Design review of a nanobody against an NTF2 family protein

The starting design was a nanobody set against a largely helical face of a nuclear transport factor 2 (NTF2) family protein from Cellvibrionaceae. Nothing was measured experimentally; all structures and binding effects were computed.

Target sequence: MTPQALVELVTSFYHLFESGNAEAAADLLSEDIEWHNPMPEQIPFGGEYRGRAAVIAYWTELMAALEMGPMEVDQMVAQDDTVVVVGRESSTARSTGKEYQIHWVHLYKITDGKIVYVREYNHTAAMLQAFV

Starting nanobody: QVQLQESGGGLVQAGGSLRLSCAAAGRSISDYLMGWFRQAPGKEREFVGTMFASRPKTYYADSVKGRFIISRDNAKNTVYLQMNSLKPEDTAVYYCAAIDLLEVRGFKFDYWGQGTQVTVSS

A model of the two together, with the target as the first chain:
């Protein structure tokens, strides 16, 4: 895939997810998707997920825990099978009503027009303060 | 910058069909993730569907799957929404929208047309 096609796939994925179109967003994932979002135990979501059903369940946990603000993109880099997105968000922990603001990095691997691997890199210390 | 203009709306009987057009000016639609949205009176704007520029891939809202078809003509720099088996609940202002794939700033659509009214009578 060209770099622009990779950017389009990832951009469409985020849009479908953010707009609540979870089934459509999941169609862009491979059946064997690996999804990683390491989190400290005080945060009620995150960890490692394998397969579409597990990822959808993770998204459900995420939405239950957070009132998510819109994501802003600082940079996208696409090369070979990889897309790296550098972005920002402000979100509120529903359990406490506390807000956090972070910069994040998401790494995507793409094979045969499907996302096969995702790893989130979050500023977990900043997020943690909203959950305690 | 892209400018979007919808056309083709109107009054149609339930069960009928309409085809909407979204003409783009300024830049090629091949550089944008294109989408269709609609807004019924007193309701929030809702997703209708998206179409990839890079490959023949489309996604639709459940309420329109099997009835609506998004297509494109790159030579005319135009995206279409073919609406079949129309129902009164499809009555809305329909909007064409785009995300700039050369400079992604976020994942909400940034560029919007003025909208075209579709009214489906029972």
């Amino acid at each position: 895939m060209t770099p622009q096609a990779l950017v389009e796939l990832v951009t469409s994925f985020y849009h479908l997810f953010e707009s609540g179109n979870a089934e459509a967003a999941a169609d862009l994932l491979s059946e064997d998707i690996e999804w990683h979002n390491p989190m400290p135990e005080q945060i009620p979501f995150g960890g490692e997920y394998r397969g579409r059903a597990a990822v959808i369940a993770y998204w459900t946990e995420l939405m239950a825990a957070l009132e998510m603000g819109p994501m802003e993109v600082d940079q996208m880099v696409a090369q070979d099978d990889t897309v790296v997105v550098v972005g920002r968000e402000s979100s509120t922990a529903r359990s406490t009503g506390k807000e956090y603001q972070i910069h994040w990095v998401h790494l995507y691997k793409i094979t045969d027009g499907k996302i096969v691997y995702v790893r989130e890199y979050n500023h977990t210390a900043a997020m943690l303060q909203a959950f305690v | 910058q892209v400018q979007l203009q919808e056309s083709g709306g109107g009054l149609v009987q339930a069960g009928g069909s309409l085809r909407l057009s979204c003409a783009a000016a300024g830049r090629s639609i091949s550089d944008y993730l294109m989408g269709w949205f609609r807004q019924a009176p007193g309701k929030e704007r809702e997703f209708v569907g998206t179409m990839f520029a890079s490959r023949p891939k489309t996604y639709y809202a459940d309420s329109v799957k099997g009835r609506f078809i998004i297509s494109r003509d790159n030579a005319k720099n135009t995206v279409y929404l073919q609406m079949n088996s129309l129902k009164p609940e499809d009555t809305a202002v329909y909007y064409c929208a785009a995300i700039d794939l050369l400079e992604v700033r976020g994942f909400k659509f940034d560029y919007w047309g003025q909208g075209t009214q579709v009214t489906v009578s029972s």

Numbering is sequential along each chain. In CDR2, Phe52 lay against target Glu8, Leu9, Ser12 and Leu28, while Ala53 and Ser54 hydrogen-bonded to target Glu8. In CDR3, Phe107 sat among target Thr11, Tyr14, Met71 and Val73, and Arg105 paired its backbone with that of Val73. Framework residues Phe37 and Phe47 covered target His15 and Leu16.

Serine in place of Gly106, in CDR3, gave a predicted gain, and this variant became the working design. Both residues only grazed target Met71 and Val73, although binder Val104 now reached target Thr11. Glycine is unusually flexible, so replacing it may have steadied the loop.

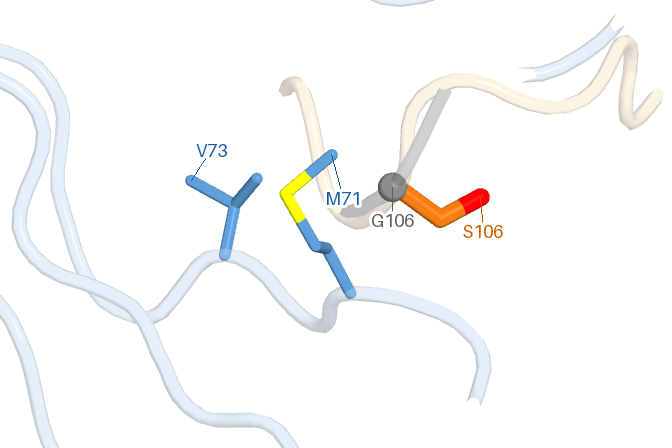
Serine (orange) in place of Gly106 (gray), with target Met71 and Val73 (blue). The close-ups each come from a single predicted structure, whose polar contacts are dashed; the text follows the consensus of the predictions, so the two can differ.

Aspartate in place of Ser30, in CDR1, left predicted binding about level and was not kept. Both residues hydrogen-bonded to target Gln4 through the backbone, which probably made the side chain unimportant.

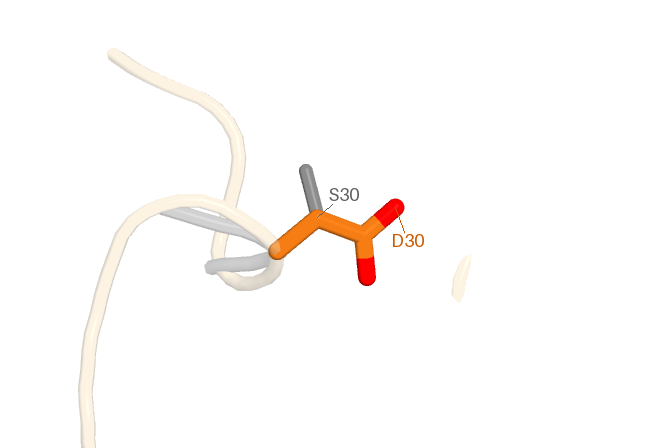
Aspartate in place of Ser30, with no target residue near enough to draw.

Tyrosine in place of Arg55, in CDR2, brought a predicted gain and was carried forward. Arginine had rested against target Gly113 and hydrogen-bonded to its backbone, whereas tyrosine only brushed target Met1, Leu9 and Gly113. Binder Leu101 picked up contact with target Gln4. An uncharged ring may have suited these nonpolar neighbors, but the contacts did not clearly explain the gain.

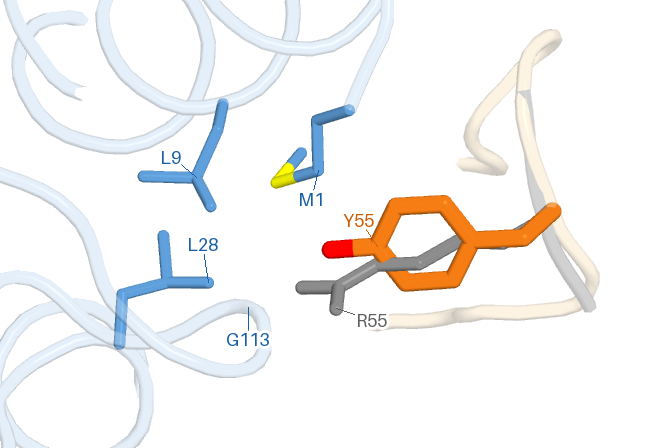
Tyrosine in place of Arg55, with target Met1, Leu9, Leu28 and Gly113.

With leucine in place of Lys108, in CDR3, the prediction hardly moved, and lysine stayed. Lysine had skimmed target Glu18 and Pro70, and leucine skimmed only Glu18. The positive charge apparently contributed little at such a loose contact.

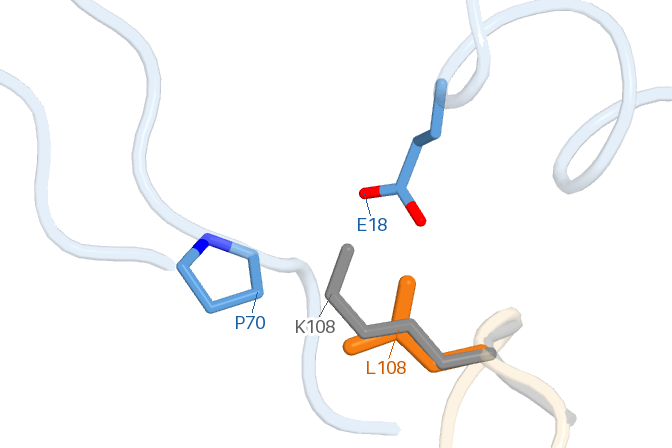
Leucine in place of Lys108, with target Glu18 and Pro70.

Histidine in place of Phe107, in CDR3, caused a large predicted loss and was dropped. Histidine still met target Tyr14, Met71 and Val73 and added a hydrogen bond to Glu18, but lost the packing against Thr11 and the backbone hydrogen bond to His15. Binder Arg105 also lost its backbone pairing with Val73. The larger, nonpolar phenylalanine ring probably anchored the loop better between the target's helix and strand.

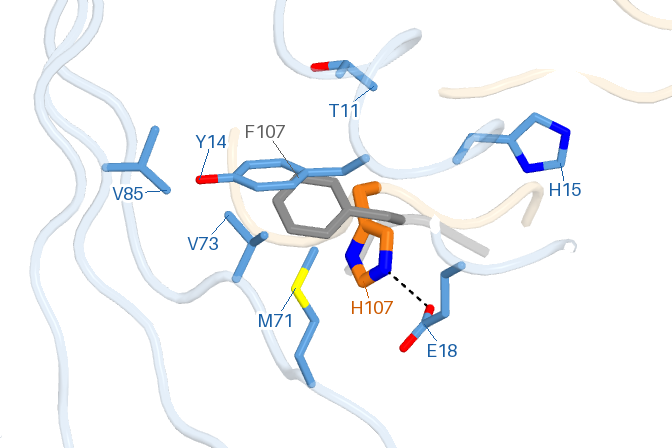
Histidine in place of Phe107, with target Thr11, Tyr14, His15, Glu18, Met71 and Val73.

Serine in place of Asp31, in CDR1, made no appreciable predicted difference and was set aside. Either side chain had only glancing contact with target Gln4, consistent with a position on the rim.

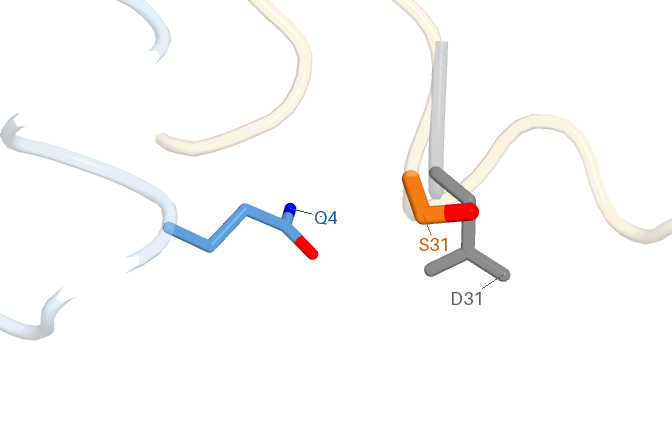
Serine in place of Asp31, with target Gln4.

Arginine in place of Lys57, in CDR2, was predicted to be neutral, so the working design stood. Lysine had formed a salt bridge with target Asp27 but lay near the like charge of target Lys114. Arginine instead leaned on target Leu28 and hydrogen-bonded to the Gly113 backbone, apparently an even trade.

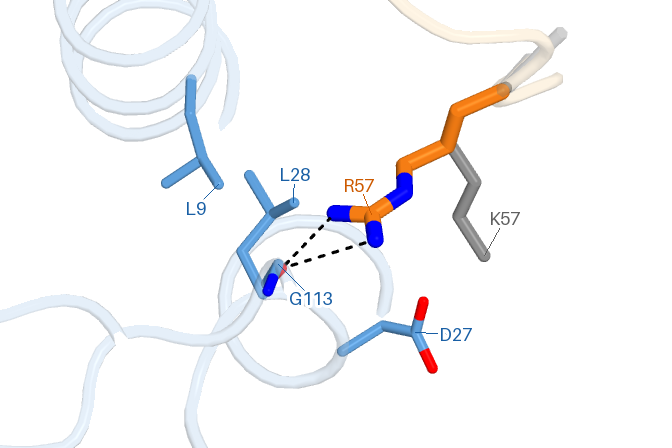
Arginine in place of Lys57, with target Leu9, Asp27, Leu28 and Gly113.

Leucine in place of Ala53, in CDR2, produced a large predicted loss, and alanine was retained. The backbone hydrogen bond to target Glu8 survived, but leucine added no packing of its own. Binder Leu101 exchanged target Gln4 for Thr11, and binder Val104 reached target Val73. The extra bulk may have disturbed how the loops sat, though the contacts gave no clear cause.

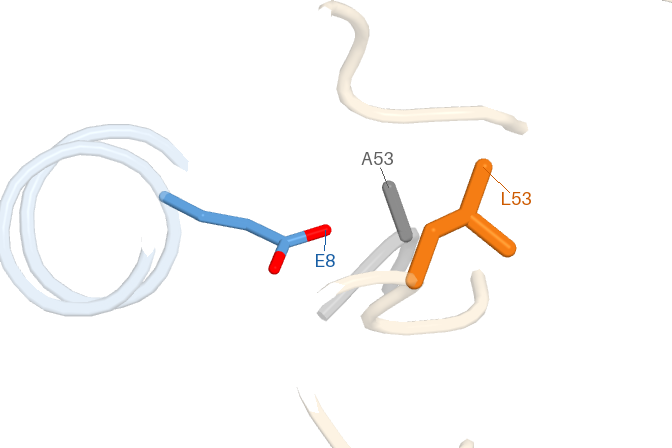
Leucine in place of Ala53, with target Glu8.

For leucine in place of Val104, in CDR3, the predicted loss was large, and the edit was discarded. Valine had contacted target Thr11 and Met76; leucine kept only Met76. Binder Phe107 gained packing, but over in CDR2, Lys57 and Tyr59 lost their polar bonds to target Asp27. Such distant changes suggested that the longer side chain had shifted the nanobody.

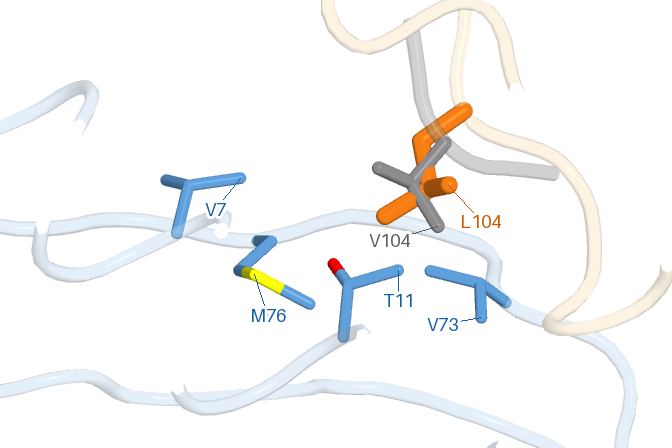
Leucine in place of Val104, with target Val7, Thr11, Val73 and Met76.

Glutamine in place of Phe52, in CDR2, led to a large predicted loss and was not adopted. The ring had spanned target Glu8, Leu9 and Ser12, while glutamine reached only Glu8. A flexible, polar side chain was probably a poor substitute for a flat surface along the helix, despite new contacts elsewhere.

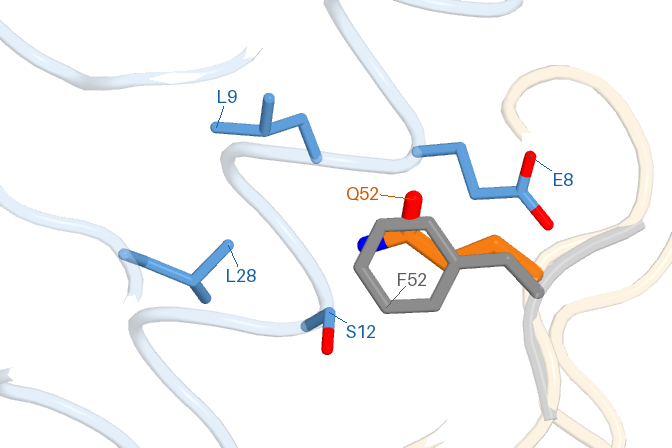
Glutamine in place of Phe52, with target Glu8, Leu9, Ser12 and Leu28.

Isoleucine in place of Tyr59, in CDR2, yielded a predicted gain and joined the working design. It kept tyrosine's contacts with target Leu16 and Leu28 but gave up Ala24 and Asp27, and binder Lys57 lost its salt bridge to Asp27. Meanwhile binder Phe37 met target His15, binder Tyr55 settled against target Met1, and binder Ser54 hydrogen-bonded to target Gln4. A compact hydrophobic residue may have let the surfaces fit more closely.

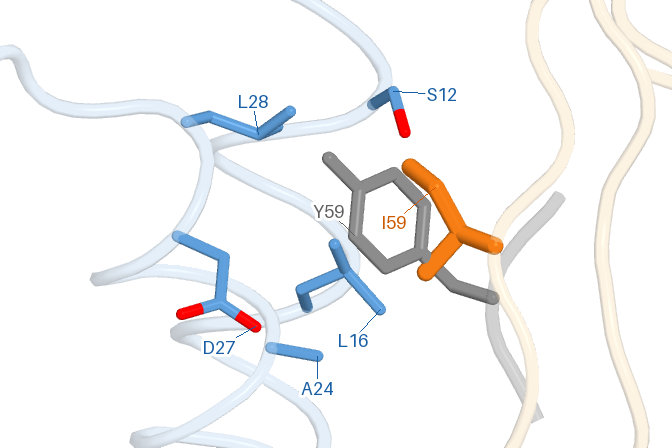
Isoleucine in place of Tyr59, with target Ser12, Leu16, Ala24, Asp27 and Leu28.

Glutamine in place of Leu101, in CDR3, resulted in a large predicted loss, so leucine remained. Contact with target Glu8 persisted, but target Gln4 lost both its packing here and its hydrogen bond from binder Ser54. Binder Asp62 also came near the like charge of target Asp27. Leucine had probably covered the carbon stems of Gln4 and Glu8 better than an amide could.

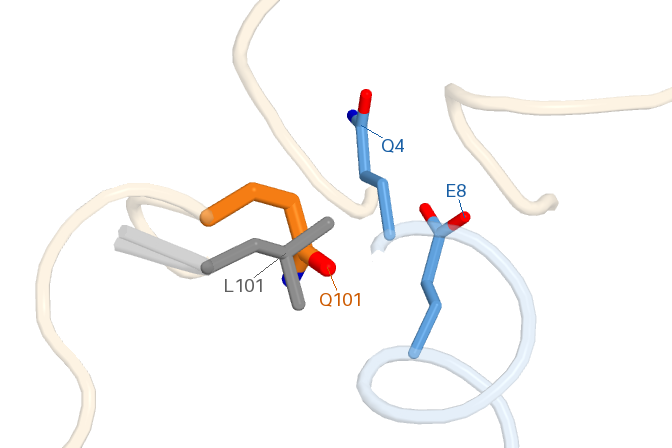
Glutamine in place of Leu101, with target Gln4 and Glu8.

Alanine in place of Ser106 showed neither predicted gain nor loss, and serine was kept. Both lay lightly against target Met71 and Val73. The hydroxyl thus seemed dispensable, supporting the idea that the earlier gain came from replacing glycine.

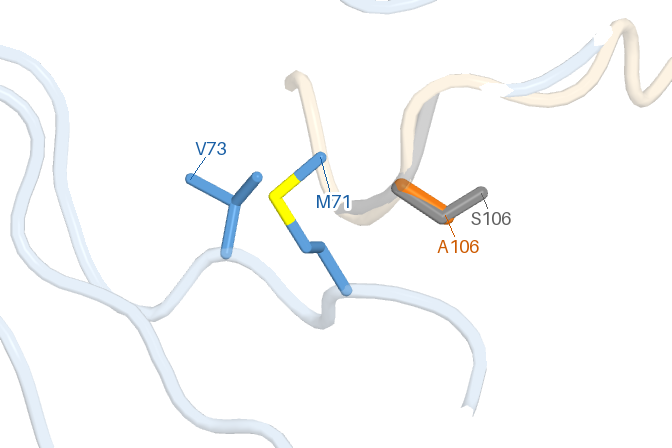
Alanine in place of Ser106, with target Met71 and Val73.

Arginine in place of Ile99, in CDR3, incurred a large predicted loss and was rejected. It preserved the packing against target Thr11 and added a hydrogen bond to it, while binder Lys65 gained a salt bridge with target Asp27. These contacts did not explain the loss; the cost of burying a long, charged side chain was one possibility.

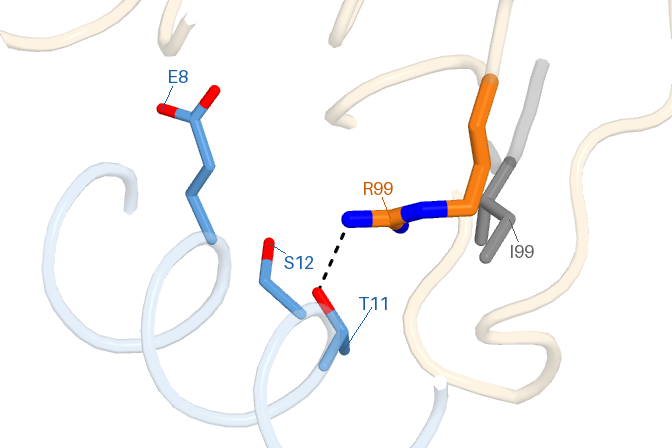
Arginine in place of Ile99, with target Glu8, Thr11 and Ser12.

Asparagine in place of Ser30 left the prediction essentially unchanged and was not taken up. As with serine and aspartate, the link to target Gln4 ran through the binder's backbone.

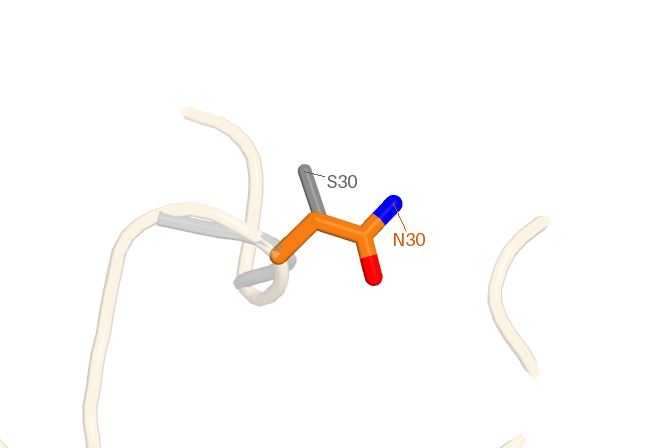
Asparagine in place of Ser30, with no target residue near enough to draw.

The best design combined Tyr55, Ile59 and Ser106, for a large predicted gain over the start and a confidently modelled interface.

Final nanobody: QVQLQESGGGLVQAGGSLRLSCAAAGRSISDYLMGWFRQAPGKEREFVGTMFASYPKTIYADSVKGRFIISRDNAKNTVYLQMNSLKPEDTAVYYCAAIDLLEVRSFKFDYWGQGTQVTVSS

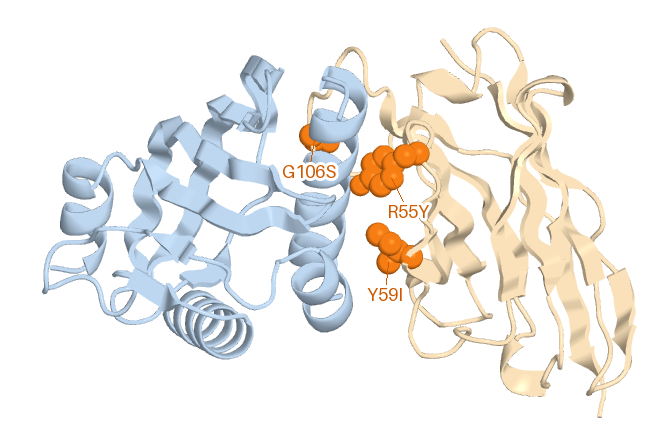
The final complex, with the target pale blue, the nanobody pale orange and its Tyr55, Ile59 and Ser106 side chains as orange spheres.

The predictions favored close-fitting, nonpolar cover of the target helix from Gln4 to Leu16. On the binder, that meant phenylalanine at 52 and 107 and aliphatic side chains at 99 and 101; the polar replacement tried at each brought a large predicted loss, even when it added a hydrogen bond. Size mattered too: alanine at 53 and valine at 104 were strongly preferred to leucine.

They also favored isoleucine at 59 against target Leu16 and Leu28, tyrosine over arginine at 55, and a small residue other than glycine at 106. Binder positions 30, 31, 57 and 108 were indifferent to the edits tried, and polar bonds to target Asp27 appeared expendable. The edits to avoid, by these predictions, were those that added polarity or bulk at the center of the interface.